Q: The target is the NAD(P)(+)--arginine ADP-ribosyltransferase from Rotaria socialis, or possibly one domain of it.

Target sequence: MEFFMRRDELKQRAYTGIAYRGITLSINELDIYKRAVRNESKGVLNFKSFSSASRDPMIALRFATKYPPKENEKIVLFIFEIYAATPTVFSIENISYFPHEREVLILPGSLFIIDSVEENLSMNITTVHLTHWEVPVPFLTKIHQTFRCGKRRFLS

Starting minibinder: MSEDRKYTAAEVARIAIEEGFVDPDNVGIRFNGDDRASLVIEPLDPDTTILYVPESVIERARRLAR

Predicted starting complex, target first:
């Protein structure tokens, strides 16, 4: 254990491109995303845990379809568009035990604008298009207090 | 060489925490001078929420990020 990945080495793996994550959502959960797209204000997805994604959409879908979806569940493909390298999204493909998964690791605190929800009826797959949003540091001050208090107002 | 060492995603996550890349409380938006913006958090699960952010706030943030 003489060699640990250093901060600079991880920072060099900051990722720009498209990444995919396949999951199953209940119909009720998917409706939350649909409401977010219809809202006057932009829905912004906030991940509070690590999210694993892949550069390969077929790999992402294979993980989502490993088991048949339950009744009232939909197969959902998240499509993450990352336009600028930031220290919050990393390609780990070259350092992973599983390089064939072409893994992209999304850190907690990453924000993604929810652009659209599109249903592909022929494939029975719903896609959710997400654009990474890097928020400048001055805009982040004091917002913790607002978001940590939970739901404060109904907007619609 | 360090390139020969391989990692699981969990190990990379732990390293990211140790190296200071992770701030779980750094995920909100508040713009100075616009205290009237309403932000609603819609929880999806314990680790995922949706924030509702006015378009003008996003556009201003993008201009200032340049």
């Amino acid at each position: 254990m003489e060699f640990f990945m250093r901060r600079d080495e991880l920072k060099q793996r900051a990722y720009t491109g498209i990444a995919y994550r396949g999951i199953t959502l209940s119909i009720n959960e998917l409706d939350i995303y649909k409401r977010a797209v219809r809202n006057e204000s932009k829905g912004v997805l906030n991940f509070k845990s690590f999210s694993s994604a892949s550069r390969d959409p077929m790999i992402a879908l294979r993980f989502a379809t490993k088991y048949p979806p339950k009744e009232n569940e939909k197969i959902v493909l998240f499509i993450f568009e990352i336009y600028a390298a930031t220290p919050t999204v990393f390609s780990i493909e070259n350092i992973s035990y599983f390089p064939h998964e072409r893994e992209v690791l999304i850190l907690p605190g990453s924000l993604f604008i929810i652009d659209s929800v599109e249903e592909n009826l022929s494939m029975n797959i719903t896609t959710v298009h997400l654009t990474h949003w890097e928020v400048p540091v001055p805009f982040l001050t004091k917002i913790h207090q607002t978001f940590r208090c939970g739901k404060r107002r109904f907007l619609s | 060489m360090s390139e020969d060492r391989k990692y699981t995603a969990a190990e990379v996550a732990r390293i990211a925490i140790e190296e200071g890349f992770v701030d779980p409380d750094n995920v909100g938006i508040r713009f100075n001078g616009d205290d009237r913006a309403s932000l609603v958090i819609e929880p999806l699960d314990p680790d995922t929420t949706i924030l509702y952010v006015p378009e003008s706030v996003i556009e201003r943030a993008r201009r200032l990020a340049r």

A: Every structure here is computed, and each effect on binding is a judgment drawn from a predicted interface, not a measurement.

Q: What does Ala13Val + Ile29Leu + Glu42Lys do to the binder?

A: Ala13, in the first helix, rests on target Phe50, and loop residue Ile29 on target Leu111 and Trp133. Strand residue Glu42 forms a salt bridge with target Arg35. The variant ranks lower, with no reliable pose. Lysine might repel that arginine, but the mutations cannot be separated.

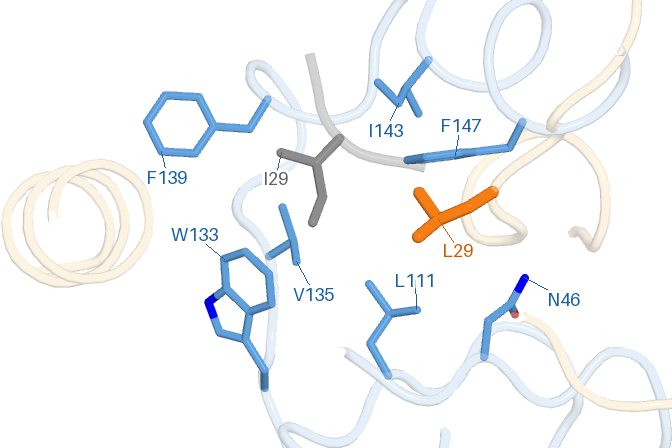
Ile29Leu overlaid on the earlier pose near target Leu111 and Trp133, with the old side chain gray, the new one orange and target residues blue. Each close-up shows one of several predicted models, with close polar atoms joined by dashes; the text counts only contacts that most of the models share.

Q: And Ala9Leu + Phe21Met + Val22Leu + Pro54Glu?

A: Loop residue Phe21 sits among target Arg7, Leu10, Lys11, Pro87 and Phe90, while Val22 meets target Phe50, Leu107 and Pro108. Ala9 and Pro54 only graze the target. This is a predicted loss, and the binding mode becomes uncertain. Reshaping two packed neighbors together may spoil their fit.

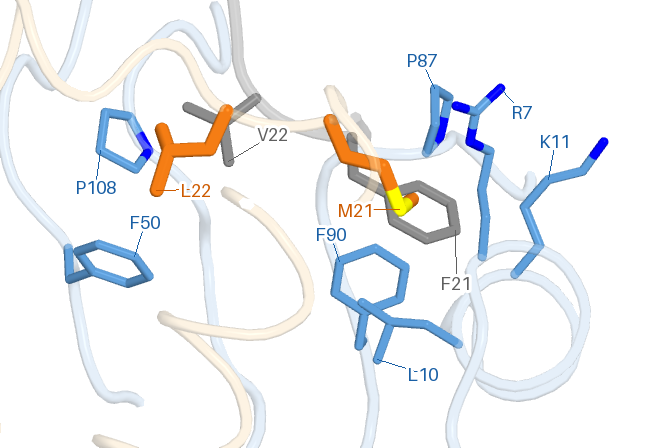
Phe21Met and Val22Leu near target Arg7, Phe50, Phe90 and Pro108.

Q: What about Ile29Leu + Ile41Tyr + Glu42Asp + Pro54Arg?

A: This revisits positions 29, 42 and 54, and adds strand residue Ile41, which touches target Phe147. The prediction is about level, so the starting sequence remains the working design. Leu29 still meets target Leu111, but the contact with target Phe147 and the salt bridge disappear, suggesting neither is essential.

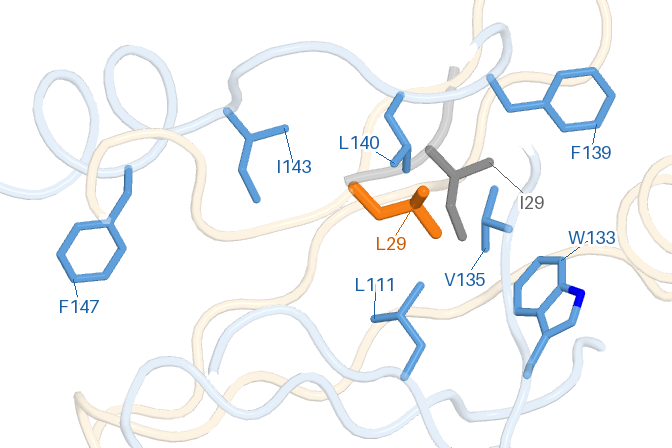
Ile29Leu near target Leu111, Trp133 and Phe139.

Q: How does Phe21Leu + Asp25Ser + Ile29Val + Tyr52His fare?

A: Phe21 and Ile29 occupy the patches just described. Asp25's backbone hydrogen-bonds to target His144, and strand residue Tyr52 lies against target Ala36, Asn39 and Gly43. The variant comes out behind in the prediction. Its placement is too uncertain to read contacts, though smaller side chains could leave gaps.

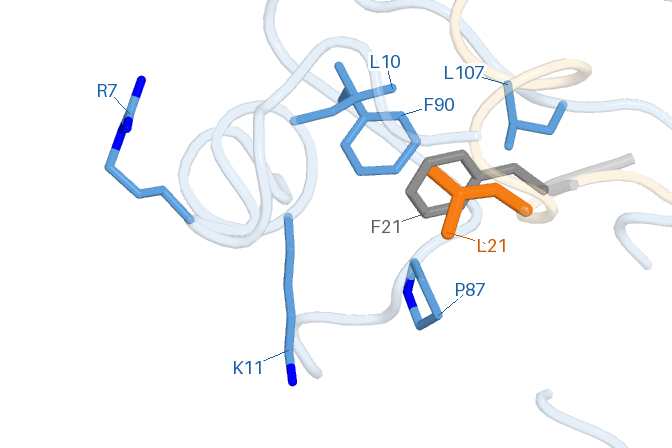
Phe21Leu beside target Leu10, Pro87 and Phe90.

Q: What does Phe21Leu do alone?

A: It replaces the ring held between target Leu10, Pro87, Phe90 and the stems of Arg7 and Lys11. A weaker binder is expected, again without a dependable pose. Leucine is hydrophobic too, so the site probably favors the ring's size and flat shape.

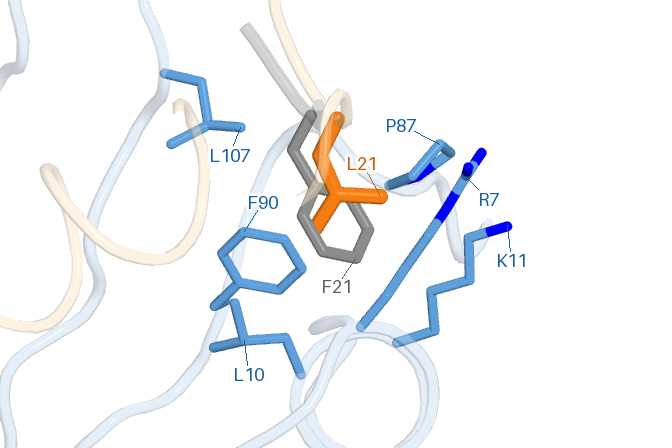
Phe21Leu among target Arg7, Leu10, Lys11, Pro87 and Phe90.

Q: What happens with Pro24Leu + Ile29Val + Asn32Ser + Thr48Val?

A: Loop residues Pro24 and Asn32 have no lasting target contact. Ile29 meets target Leu111 and Trp133, and strand residue Thr48 meets target Leu45 and Phe47. The variant ranks higher and becomes the working design. Leu24 reaches target Pro108, Val29 keeps target Leu111, and Val48 keeps target Phe47. Added nonpolar surface may help, though no single mutation can be credited.

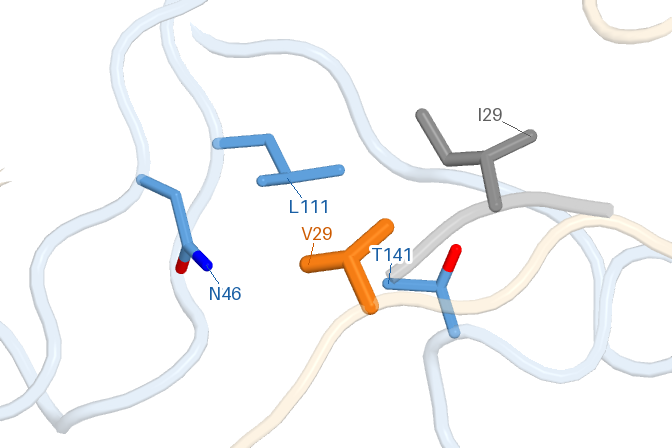
Ile29Val near target Asn46, Leu111 and Thr141, with the old binder overlaid on the new pose.

Q: And Gly20Gln + Gly28Asn + Arg30Asn?

A: All sit in loops. Gly20 brushes target Arg7, Arg30 brushes target Leu140 and Thr141, and Gly28 has no steady partner. The result is a predicted loss. Asn28 reaches target Arg148, but binder Val27 leaves target Lys48. Glycine allows unusual backbone angles, so replacing it may strain these loops.

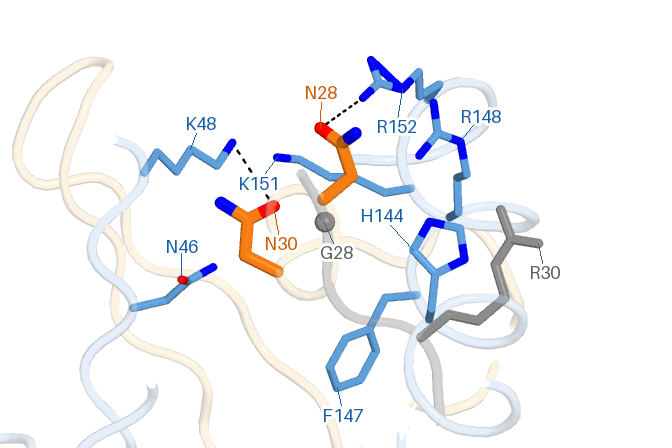
Arg30Asn and Gly28Asn near target His144, Phe147 and Arg148, with the old binder overlaid on the new pose.

Q: What follows from Glu11Gln + Leu44Gln + Glu55Leu + Leu64Met?

A: Glu11 is off the interface, and strand residue Leu44 covers target Ile32 and Tyr33. In the last helix, Glu55 meets target Lys42, and Leu64 meets target Pro136 and Phe139. The variant ranks far lower, and no trustworthy pose emerges. Polar glutamine on a hydrophobic patch and the lost acid beside a lysine are both plausible causes.

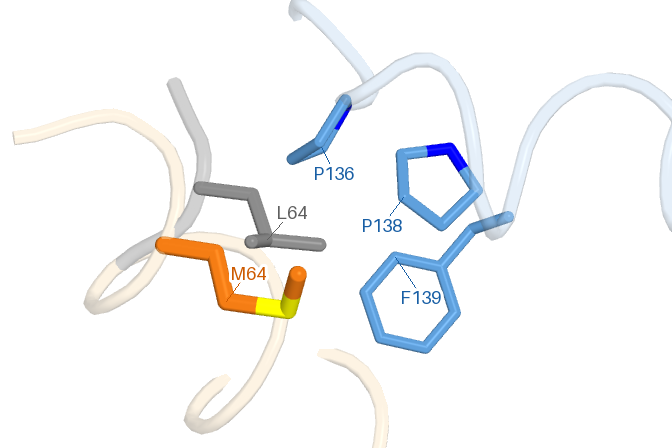
Leu64Met beside target Pro136, Pro138 and Phe139.

Q: What about Thr49Ser?

A: Thr49 pairs its strand backbone with target Asn46 and leans on target Lys48. The ranking is essentially unchanged, and the working design stays. Serine keeps the backbone bond but loses that packing, so threonine's methyl group seems dispensable.

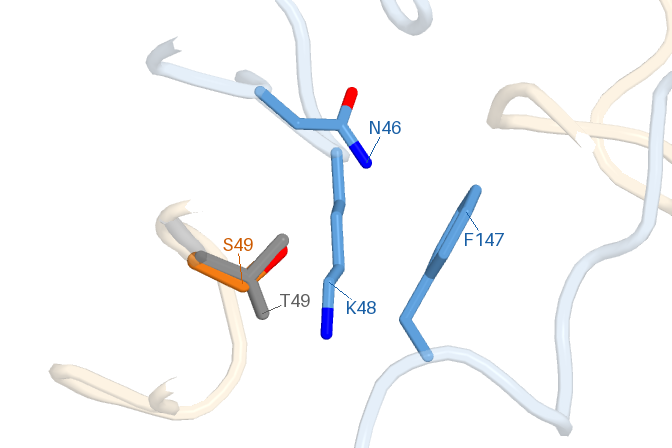
Thr49Ser near target Asn46, Lys48 and Phe147.

Q: And Arg14Gln + Leu39Val + Thr49Ser?

A: Besides Thr49, this changes helix residue Arg14 and loop residue Leu39, neither in steady contact with the target. It comes out ahead in the prediction and is carried forward. Gln14 and Val39 also stay off the interface, and Thr49Ser alone was neutral, so the contacts do not explain the gain.

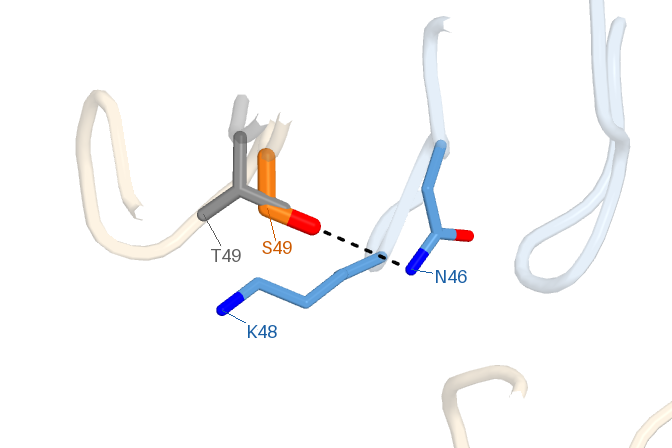
Thr49Ser beside target Asn46 and Lys48.

Q: How does Phe21Asp fare?

A: Phe21 still touches both the nonpolar residues of its site and target Arg7 and Lys11. A much weaker binder is predicted. Aspartate forms a salt bridge with target Arg7 but gives up the remaining packing. As with leucine, filling the site appears to matter, and a charge pair does not compensate.

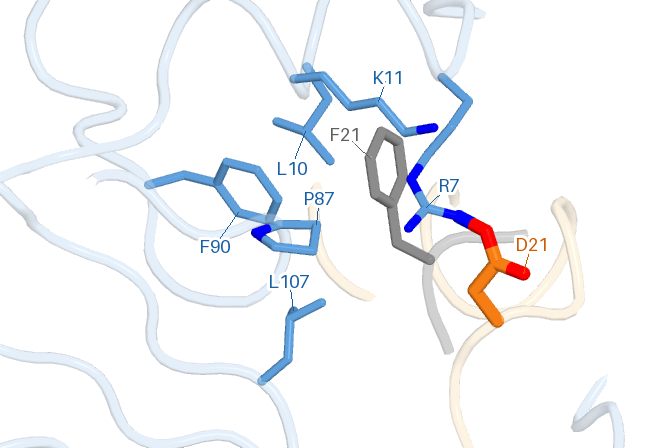
Phe21Asp among target Arg7, Leu10, Lys11 and Phe90.

Q: What does Ala9Met + Glu19Lys + Asp25Ser + Arg36Ala do?

A: Helix residue Ala9 scarcely reaches target Ile92, Glu103 and Leu105. Glu19 contacts target Arg7, partly through its backbone, while Asp25 and Arg36 currently have no stable partner. This is a predicted gain and the new working design. Met9 settles against target Ser52, Ile92, Glu103 and Leu105, plausibly filling empty space. Lys19 keeps the old contacts, and Ser25's backbone bonds to target His144, so credit is unassigned.

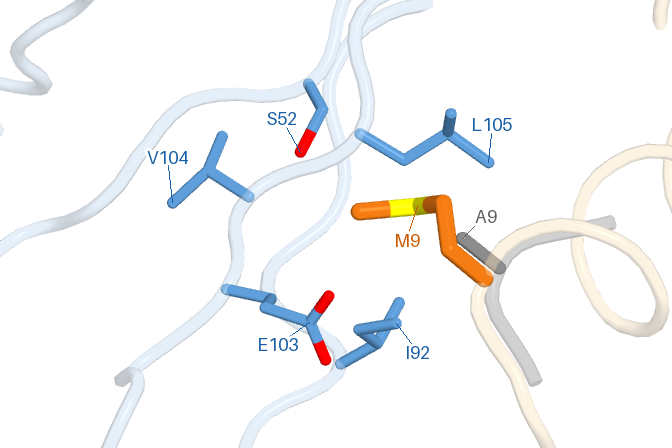
Ala9Met near target Ser52, Ile92, Glu103 and Leu105.

Q: And Met9Lys + Asp45Trp + Ala61Tyr?

A: Met9 occupies that pocket, Asp45 has no steady contact, and helix residue Ala61 touches target Trp133, Pro136 and Phe139. The variant ranks lower. Lys9 forms a salt bridge with target Glu103 but loses the hydrophobic packing. Trp45 reaches target Glu29, and Tyr61 trades target Pro136 and Phe139 for Val135. Lost packing at either position 9 or 61 could be responsible.

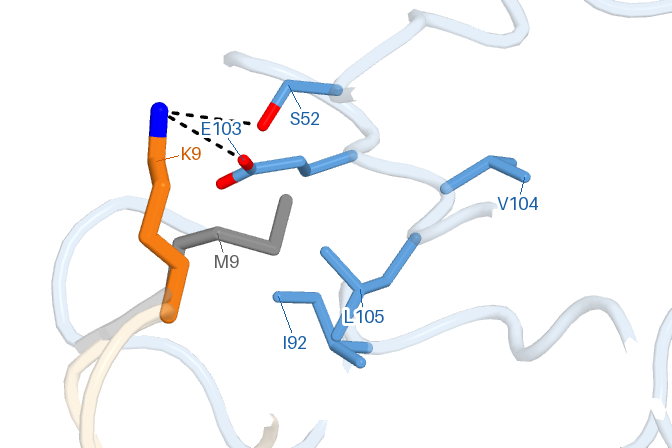
Met9Lys near target Ile92, Glu103 and Leu105.

Q: What about Val27Ser?

A: Loop residue Val27 nestles against target Lys48 and Pro108. The variant falls behind in the prediction. Serine only skims those residues, probably because it is too small and polar to replace valine's branched hydrocarbon surface.

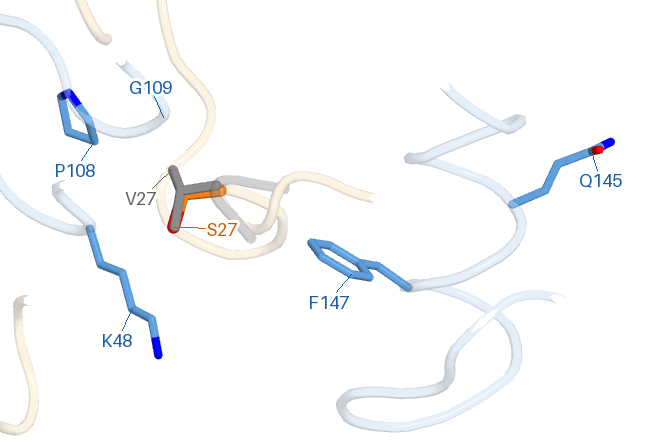
Val27Ser near target Lys48, Pro108 and Gly109.

Q: How does Glu3Ala + Met9Ala + Ser32Leu + Val48Thr compare?

A: Glu3 is free of the target, Met9 fills its pocket, Ser32 hydrogen-bonds to the backbone of target Pro138 and Phe139, and Val48 touches target Phe47. A loss is predicted. Ala9 hardly reaches the pocket walls, and Leu32 gains packing but loses the bond to target Pro138. Either could contribute.

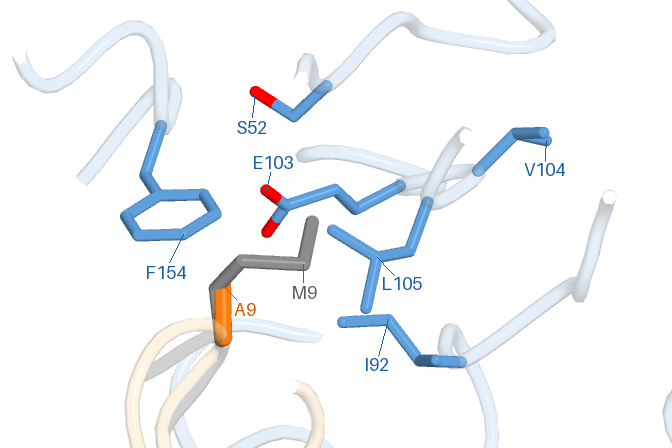
Met9Ala near target Ile92, Leu105 and Phe154.

Q: What happens with Leu64Phe?

A: Leu64, near the binder's C-terminus, now touches only target Phe139. The variant is expected to be a stronger binder and becomes the working design. Phe64 spans target Pro136, Pro138 and Phe139. Aromatic rings stack well against prolines and other rings, which likely explains the gain.

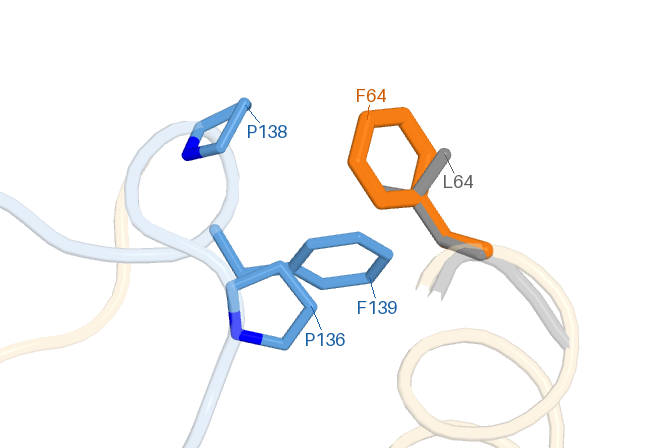
Leu64Phe beside target Pro136, Pro138 and Phe139.

Q: And Met9Ala alone?

A: Met9 here contacts target Ser52, Ile92, Glu103, Leu105 and Phe154. The variant ranks lower, with alanine only grazing the pocket. This isolates position 9 and supports the idea that methionine's reach contributed to the earlier predicted gain.

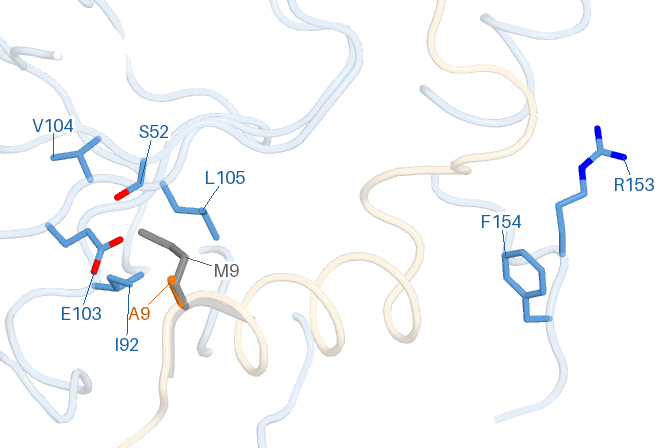
Met9Ala among target Ser52, Ile92, Leu105 and Phe154.

Q: What about Lys6Arg + Met9Ala + Phe21Leu + Ser49Thr?

A: Loop residue Lys6 bonds to the backbone of target Asn94 and lies along target Ile95, Ser96 and Tyr97. Ser49 bonds to target Asn46 and Lys48, while Met9 and Phe21 fill their sites. The variant comes out behind in the prediction. Arg6 and Thr49 preserve their contacts, but Ala9 withdraws and Leu21 loses target Arg7 and Pro87. Those two mutations, each unfavorable alone, are the likely cause.

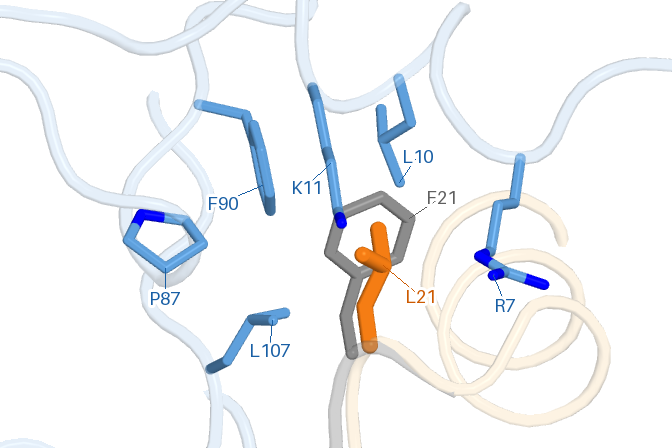
Phe21Leu near target Arg7, Leu10, Pro87 and Phe90.

Q: Which design is best overall?

A: The working design that gained Leu64Phe ranks far higher than the start and has a confidently predicted interface. It also carries Pro24Leu + Ile29Val + Asn32Ser + Thr48Val, Arg14Gln + Leu39Val + Thr49Ser, and Ala9Met + Glu19Lys + Asp25Ser + Arg36Ala.

Its sequence: MSEDRKYTMAEVAQIAIEKGFVDLSNVGVRFSGDDAASVVIEPLDPDVSILYVPESVIERARRFAR

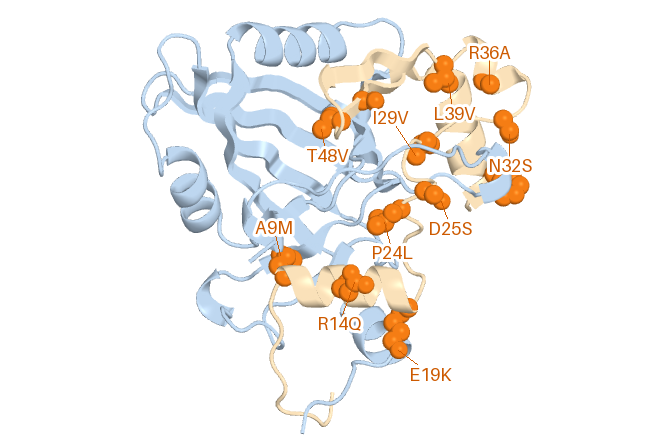
The final complex, with the target pale blue, the binder pale orange and side chains that differ from the start as orange spheres.

Q: What does this target want from a binder?

A: The predictions favor well-fitted hydrophobic side chains, most clearly at four binder positions. They prefer a long methionine at 9 against target Ile92 and Leu105, and phenylalanine at 21 against target Leu10, Pro87 and Phe90. Valine suits 27, beside target Lys48 and Pro108, and phenylalanine suits 64, over target Pro136, Pro138 and Phe139.

Backbone pairing supports the modelled interface: binder residues 47 to 53 run along target Lys42 to Lys48, and binder Tyr7 pairs with target Ile95 and Tyr97. Position 49 accepts serine or threonine. Binder Leu44, Glu55 and the loop glycines are prudent to keep, though they were only changed in combinations.

The predictions disfavor shrinking the side chains at 9, 21 or 27, and trading their packing for a salt bridge, even when an opposite charge sits nearby on the target.